# A nanobody against a clostridial ribonuclease P protein

The target was the protein component of ribonuclease P from Clostridia, part of the enzyme that trims precursor tRNA. The site was a strongly basic surface where a helix meets a sheet.

Target sequence: MKINVKKYRIRKNTEFRTVYRRGKSFSNLLLVLYIYKNGKELNRCGISVSKKVGNSVIRGRVKRLISESYRLNNEILKTGYDLVFIARNPSNSKNYKEIESALTKLLKKAGLINNEKNTYTGYKML

Starting nanobody: QVQLVESGGGLVQAGGSLRLSCAASGRTYDLLEMGWFRQAQGKEREFVATILPLIGFTYYTNSVKGRFTISRDDATNTVYLQMNSLKPEDTAIYYCAAAGSDLGVLLYDPSYYNYWGQGTQVTVSS

A model of the two together, with the target as the first chain:
Amino acid sequence: MKINVKKYRIRKNTEFRTVYRRGKSFSNLLLVLYIYKNGKELNRCGISVSKKVGNSVIRGRVKRLISESYRLNNEILKTGYDLVFIARNPSNSKNYKEIESALTKLLKKAGLINNEKNTYTGYKML
Amino acid sequence: QVQLVESGGGLVQAGGSLRLSCAASGRTYDLLEMGWFRQAQGKEREFVATILPLIGFTYYTNSVKGRFTISRDDATNTVYLQMNSLKPEDTAIYYCAAAGSDLGVLLYDPSYYNYWGQGTQVTVSS
């Protein structure tokens, strides 16, 4: 279990800028995902919710939904990436399941799902 | 299916200013990057500035930092390039460019932009 959450977060402006400048982008109607291969043995996650998405309460809710969705799904991901999720305006009215679906579809589209971790349990018990 | 139209070019004395505009129309929701390139006579097209509209991130080539400012008006889907302290070396055709998702993010590489305008001439007299 990783206790130091700071090492799994992108917090500095320069770290976000590197991902934006040199990474790859993937999008759907709700989210944009930038990824950058970071050369480390871990993933780091950043979240950006612009003022256009809503007021501070709405932005805080959207950020929490994205953060929780990432936290619950990060164990099946390939490692070595900095990931930045950006909320698009329609996210302001979506529930957790809608955000999680959009987020996991982007992770799959980006090729970040670790099939070996996903397949060791066989069918996802679903 | 995006069209880009530049305007605002012209003849100006060294030290002067111009403001270029790029109006985007069509399926602009999918655009993740918008920017400016320029091509002087006899030279290759070179990067000038870019903006990531969803987050407001801006990036400039070194020779224009501090003199040029890129910005966007979301209401009109228009990107601007404010060019101050113009030099004869800034003389070129200026092209607006844009890109959607699923491309690499090398903001200074024209091959990573899939929509282009027709260009607007900027001439700076000494």

Residues were numbered sequentially along each chain, not by an antibody scheme. Every structure and binding outcome was computed, and none was measured.

At the start, CDR2 lay against target Arg17, Tyr20, Arg21 and Ile86. CDR1 reached target Val32 and Arg88, and CDR3 ran along target Gly23 to Ser27. Each nanobody mutant was built on and compared with the baseline, the best design so far.

## CDR2 and the helical face

The first mutant combined Ile55 to Thr, Tyr59 to Asp and Leu106 to Tyr. Ile55 had packed on target Tyr20 and Ile86, Tyr59 had rested on Arg21, and Leu106 had grazed that arginine. With these mutations, binding would probably be greatly improved, and the mutant became the baseline. Thr55 kept both partners, Asp59 formed a salt bridge with target Arg21, and Tyr106 packed on target Arg22. Charge pairing plausibly helped, although this mutant could not apportion the credit.

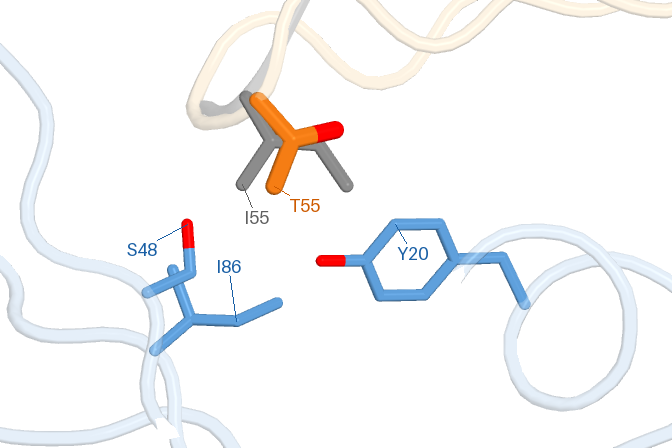
Ile55 to Thr near target Tyr20, Ser48 and Ile86, with the old side chain gray, the new one orange and target residues blue. These views use one predicted model apiece and draw its polar contacts as dashes; the text goes by what most predictions agree on, which may be fewer bonds.

Leu52 to Glu came with Thr58 to Leu. Leu52 had packed on target Tyr20 and Tyr34, while the Thr58 backbone had hydrogen-bonded to Arg17. With both in place, the target was predicted to be engaged far worse than by the baseline. No reliable pose emerged. Burying a carboxylate against two aromatic rings may have been costly, but Leu58 could also have contributed.

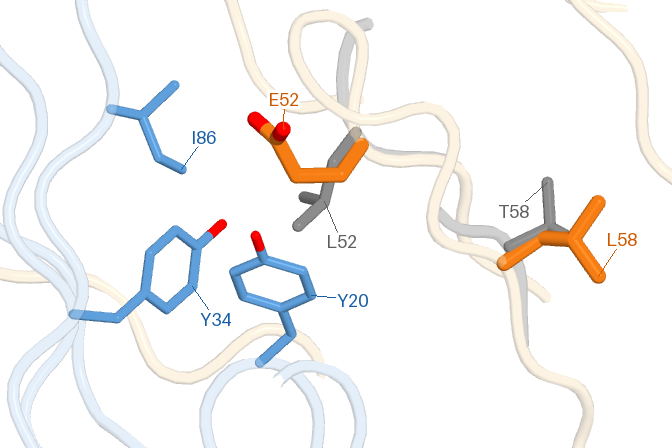
Leu52 to Glu and Thr58 to Leu, with target Tyr20, Tyr34 and Ile86.

Thr55 to Tyr replaced a small side chain lying against target Tyr20 and Ile86. The computed verdict was a severely impaired binder. Tyrosine touched the same two residues, so the contacts alone did not explain the drop. Its ring may have been too bulky for the space.

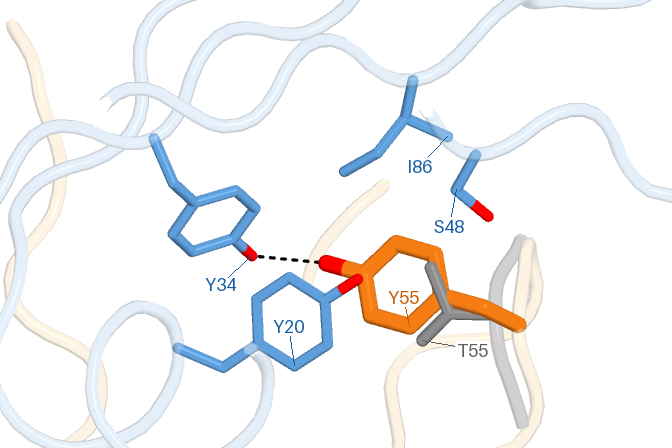
Thr55 to Tyr, with target Tyr20, Tyr34, Ser48 and Ile86.

## CDR3 along the strand

Ser101 to Asn, Val105 to Phe and Tyr112 to Phe were made together. Ser101 had brushed target Ser27, Val105 had skimmed Gly23 to Ser25, and Tyr112 had no lasting partner. The bottom line was poorer predicted binding. Asn101 and Phe105 made only glancing contacts and Phe112 still had no stable one, leaving the cause unclear.

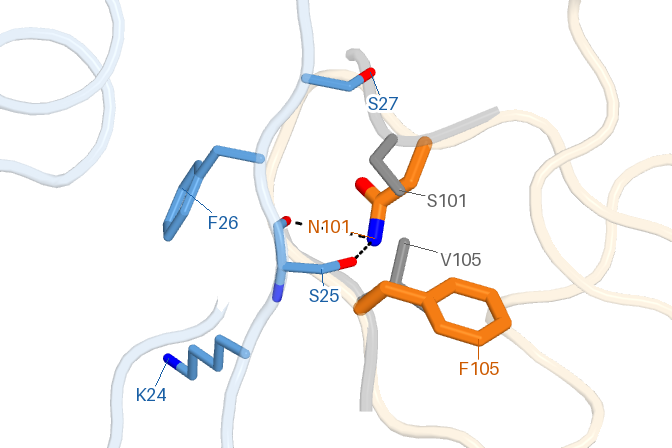
Val105 to Phe and Ser101 to Asn, with target Lys24, Ser25, Phe26 and Ser27.

Val105 to Gly removed the side chain from that loose contact with target Gly23 to Ser25. The mutant behaved as an improved binder in the model and became the baseline. The Gly105 backbone hydrogen-bonded to target Ser25, including its main chain. Binder Leu107 gained packing on target Tyr34, and binder Tyr112 bonded to Ser25, although Tyr29 in CDR1 lost contacts. Glycine probably let the loop approach the strand more closely.

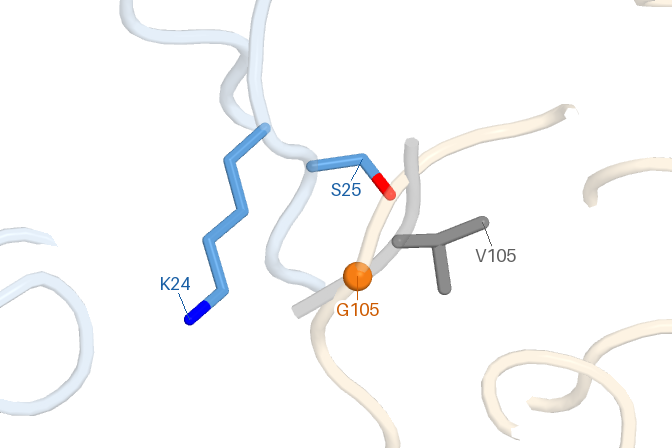
Val105 to Gly, with target Lys24 and Ser25.

Pro53 to Trp was paired with Tyr106 to Asp. The Pro53 backbone had bonded to target Lys52, and Tyr106 had by now settled on Gly23 and Lys24. Affinity probably stayed level with the baseline, which was retained. The pose shifted: Trp53 found no steady partner, while Asp106 formed salt bridges with target Arg21 and Arg22. These may have offset contacts lost elsewhere.

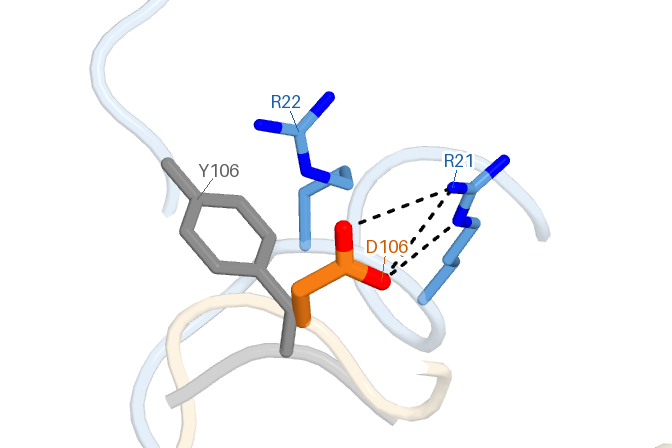
Tyr106 to Asp near target Arg21 and Arg22, with the old binder laid onto the new pose.

## CDR1 and CDR2 over the sheet and helix

The next mutant carried Leu54 to Gly, Thr55 to Leu and Gly100 to Tyr. Leu54 had packed on target Ile86 and Arg88, Thr55 on Tyr20 and Ile86, and the Gly100 backbone had bonded to Ser27. With all three, binding would probably be badly compromised. Gly54 only brushed target Ser50, Leu55 lost Tyr20, and Tyr100 merely grazed Ser27 and Arg88. Reduced hydrophobic packing was a plausible cause, though no mutation was isolated.

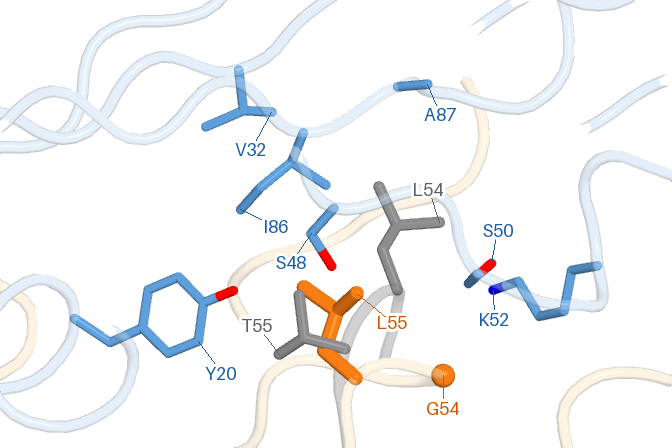
Thr55 to Leu and Leu54 to Gly, with target residues including Tyr20, Ser50 and Ile86.

Leu32 to Ile and Glu33 to Asn altered CDR1, where Leu32 had packed on target Val32 and Arg88 and Glu33 had hydrogen-bonded to Tyr34. With the pair in place, the modelled target was engaged better, and this became the baseline. Ile32 kept both partners and added target Ser27, Asn33 had no persistent contact, and binder Tyr106 regained target Arg22. Isoleucine may have fitted the sheet better, but either mutation could have been responsible.

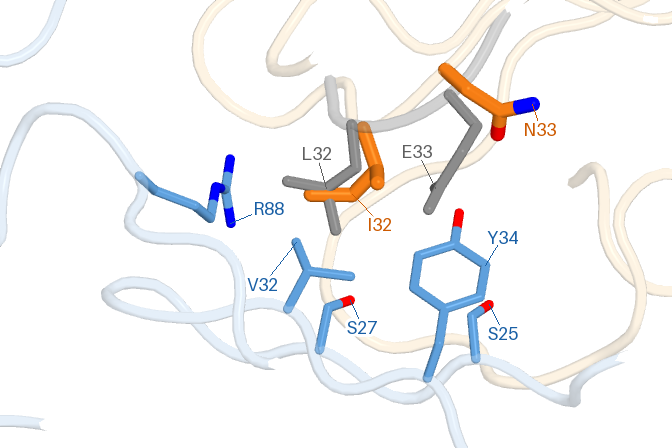
Leu32 to Ile and Glu33 to Asn, with target Ser25, Ser27, Val32, Tyr34 and Arg88.

Asp59 to Tyr restored the starting residue where aspartate had packed and formed a salt bridge with target Arg21. The predicted verdict was an impaired binder. Tyrosine still packed on the arginine but could not pair with its charge, which suggested that the salt bridge itself was useful.

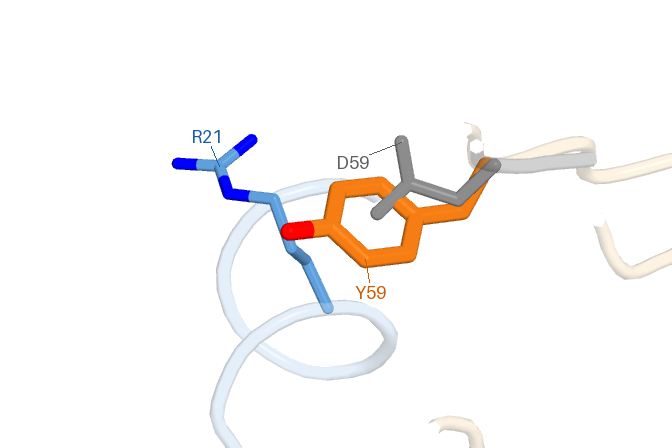
Asp59 to Tyr, with target Arg21.

Leu52 to Val shortened the side chain resting on target Tyr20 and Tyr34. The bottom line was essentially unaffected predicted binding, so leucine stayed. Val52 only grazed Tyr34, while binder Asn33 gained a hydrogen bond to it. A smaller hydrophobic residue appeared tolerable here.

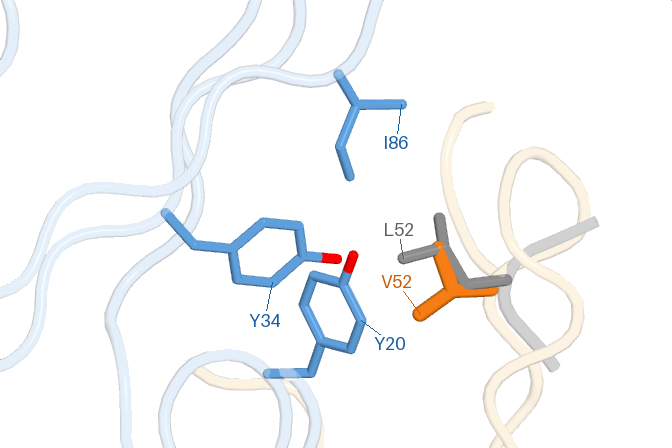
Leu52 to Val, with target Tyr20, Tyr34 and Ile86.

## CDR3 between helix and strand

Gly105 to Asp added a charged side chain where the backbone had bonded to target Ser25. The mutant behaved as a heavily compromised binder in the prediction. Asp105 packed on target Arg22 and the Ser25 bonds vanished, while binder Ile32 and Ser101 also lost contacts. The side chain probably displaced the loop from the strand.

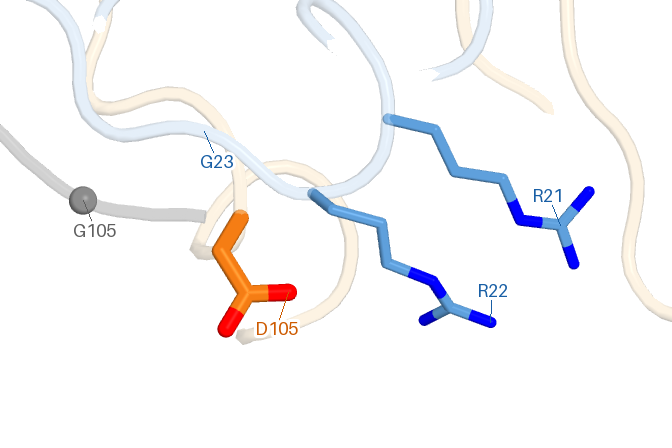
Gly105 to Asp near target Arg21, Arg22 and Gly23, with the old binder laid onto the new pose.

Asp102 to Asn accompanied Leu107 to Ile. Asp102 had lightly touched target Ser27 and Lys109, and Leu107 had packed on Tyr34. Affinity probably remained level, and the baseline was unchanged. The Asn102 backbone bonded to Lys109 and Ile107 kept Tyr34, suggesting that neither the charge at 102 nor the exact shape at 107 was critical.

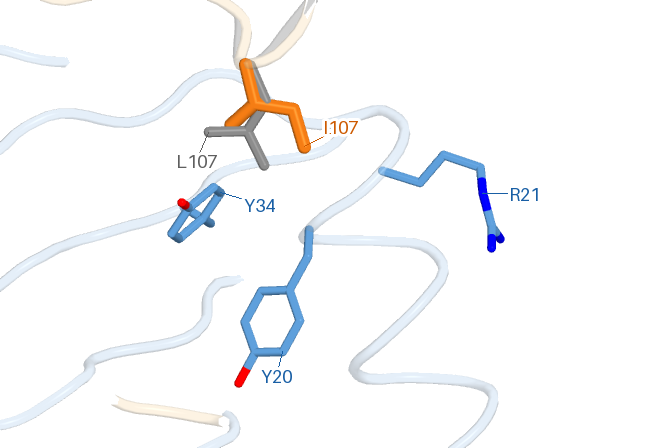
Leu107 to Ile, with target Tyr20, Arg21 and Tyr34.

Tyr106 to Arg replaced a ring spread across target Arg22, Gly23 and Lys24. With this mutation, binding would probably be compromised. Arg106 kept only Lys24, and binder Leu107 lost target Tyr34. A positive charge likely suited this basic patch poorly, whereas aspartate had been tolerated in a double mutant.

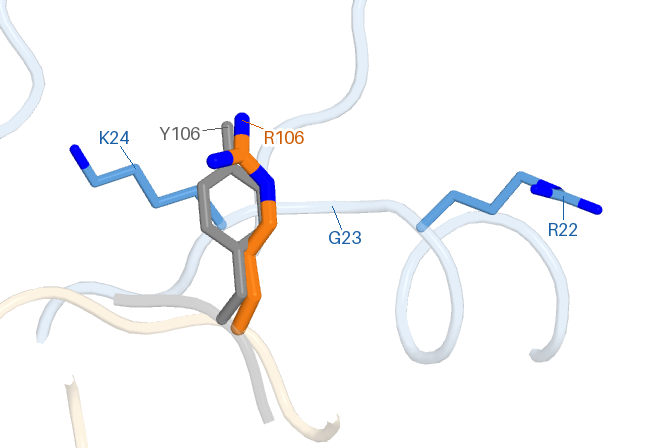
Tyr106 to Arg, with target Arg22, Gly23 and Lys24.

Gly105 to Ser put a small polar side chain on the residue whose backbone had bonded to target Ser25. With serine in place, the target was predicted to be engaged far worse. Ser105 only skimmed Gly23 to Ser25, as valine and phenylalanine had. The bonded arrangement apparently required glycine's small size or backbone flexibility.

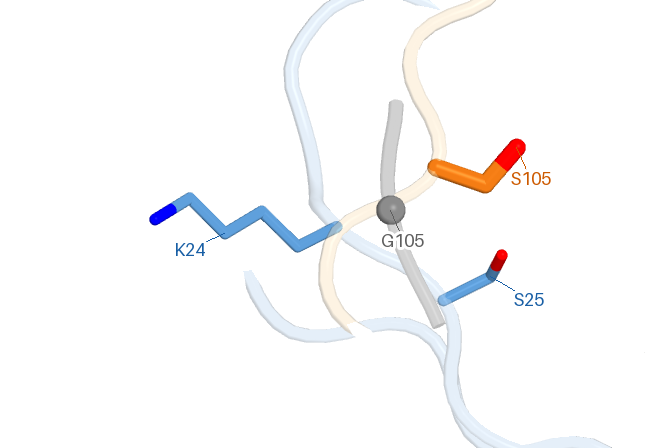
Gly105 to Ser, with target Lys24 and Ser25.

## The loops across the sheet

Asp30 to Gln, Leu54 to Gly and Leu107 to Tyr spanned all three CDRs. Asp30 had grazed target Arg88, Leu54 had packed on Ile86, and Leu107 on Tyr34. The computed verdict was a greatly impaired binder. Gln30 and Gly54 made only faint contacts, Tyr107 moved to target Tyr20 and Arg21, and binder Thr55 lost Tyr20. Both mutants containing Gly54 had fared badly, hinting that leucine mattered, though each carried other mutations.

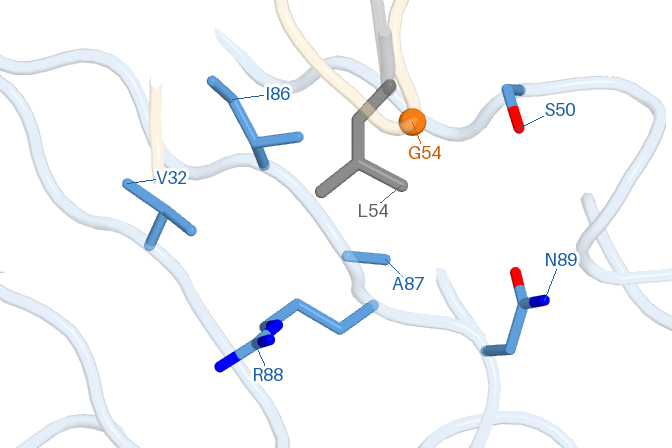
Leu54 to Gly, with target residues including Val32, Ser50, Ile86 and Arg88.

Asp102 to Ser changed a residue in slight contact with target Ser27 and Lys109. The bottom line was improved predicted binding, and the mutant became the baseline. Ser102 hydrogen-bonded to target Ser25 and paired its backbone with that of Ser27. In the binder, Gly104 bonded to the target Ser25 backbone, Gly100 bonded to target Arg88, and Leu103 packed on target Lys109. The small hydroxyl side chain probably helped seat the loop along the strand, outweighing a few lost contacts.

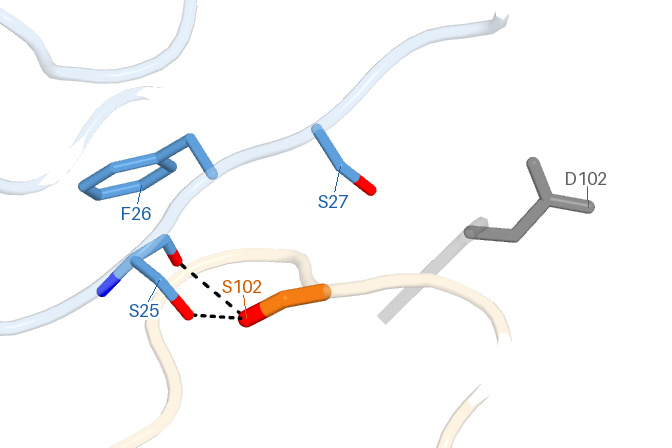
Asp102 to Ser near target Ser25, Phe26 and Ser27, with the old binder laid onto the new pose.

Thr55 to Tyr was combined with Tyr106 to Trp. Thr55 had packed on target Tyr20 and Ile86, and Tyr106 on Arg22 to Lys24. In the model, this mutant behaved as a severely compromised binder. Tyr55 added target Ser48, Trp106 kept only Lys24, and binder Ser102 lost a bond to target Ser25. Tyr55 alone had been damaging earlier, so tryptophan's share was uncertain.

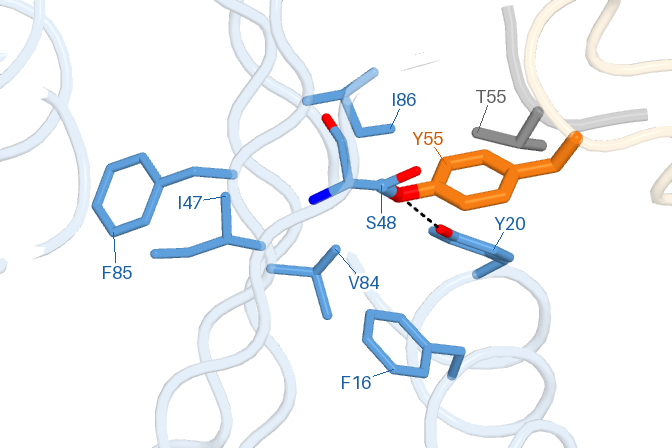
Thr55 to Tyr, with target residues including Tyr20, Ser48 and Ile86.

Leu54 to Phe and Leu103 to Ile replaced leucines packed on target Ile86 and Lys109, respectively. Affinity probably sank far below the baseline. Phe54 still reached Ile86, but Ile103 had no steady contact, and binder Gly100 and Ser102 lost hydrogen bonds. Either the larger ring or the branching near the backbone may have unseated CDR3.

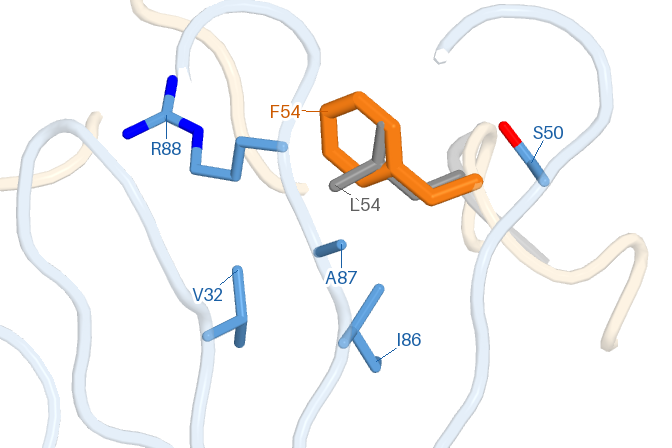
Leu54 to Phe, with target Val32, Ser50, Ile86, Ala87 and Arg88.

## The whole interface

The best design carried Leu32 to Ile, Glu33 to Asn, Ile55 to Thr, Tyr59 to Asp, Asp102 to Ser, Val105 to Gly and Leu106 to Tyr. Its interface was confidently modelled, and its predicted binding was far better than that of the starting nanobody.

Final sequence: QVQLVESGGGLVQAGGSLRLSCAASGRTYDLINMGWFRQAQGKEREFVATILPLTGFTDYTNSVKGRFTISRDDATNTVYLQMNSLKPEDTAIYYCAAAGSSLGGYLYDPSYYNYWGQGTQVTVSS

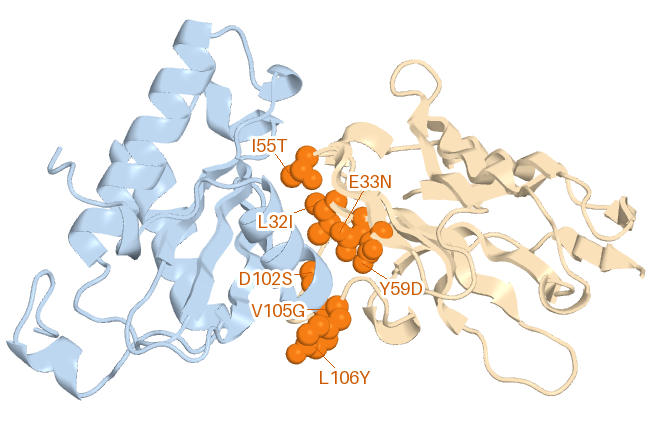
The final complex, with the target pale blue, the binder pale orange and side chains differing from the start as orange spheres.

The predictions favored a CDR3 that hydrogen-bonded closely to target Ser25 and Ser27, with serine at binder position 102 and glycine at 105. They also favored an acid at 59 facing target Arg21. Compact or aliphatic binder side chains covered the less polar surface: Ile32 on target Val32, Leu54 and Thr55 on Ile86, and Leu52 and Leu107 on Tyr20 and Tyr34. Binder Tyr106 lay across target Arg22 to Lys24.

The clearest things to avoid were a side chain at 105, tyrosine at 55, arginine at 106 and loss of the charge at 59. Glutamate at 52 and glycine or phenylalanine at 54 were also suspect, but appeared only alongside other mutations. Even on this basic target, negative charge was favored only where it suited the local geometry.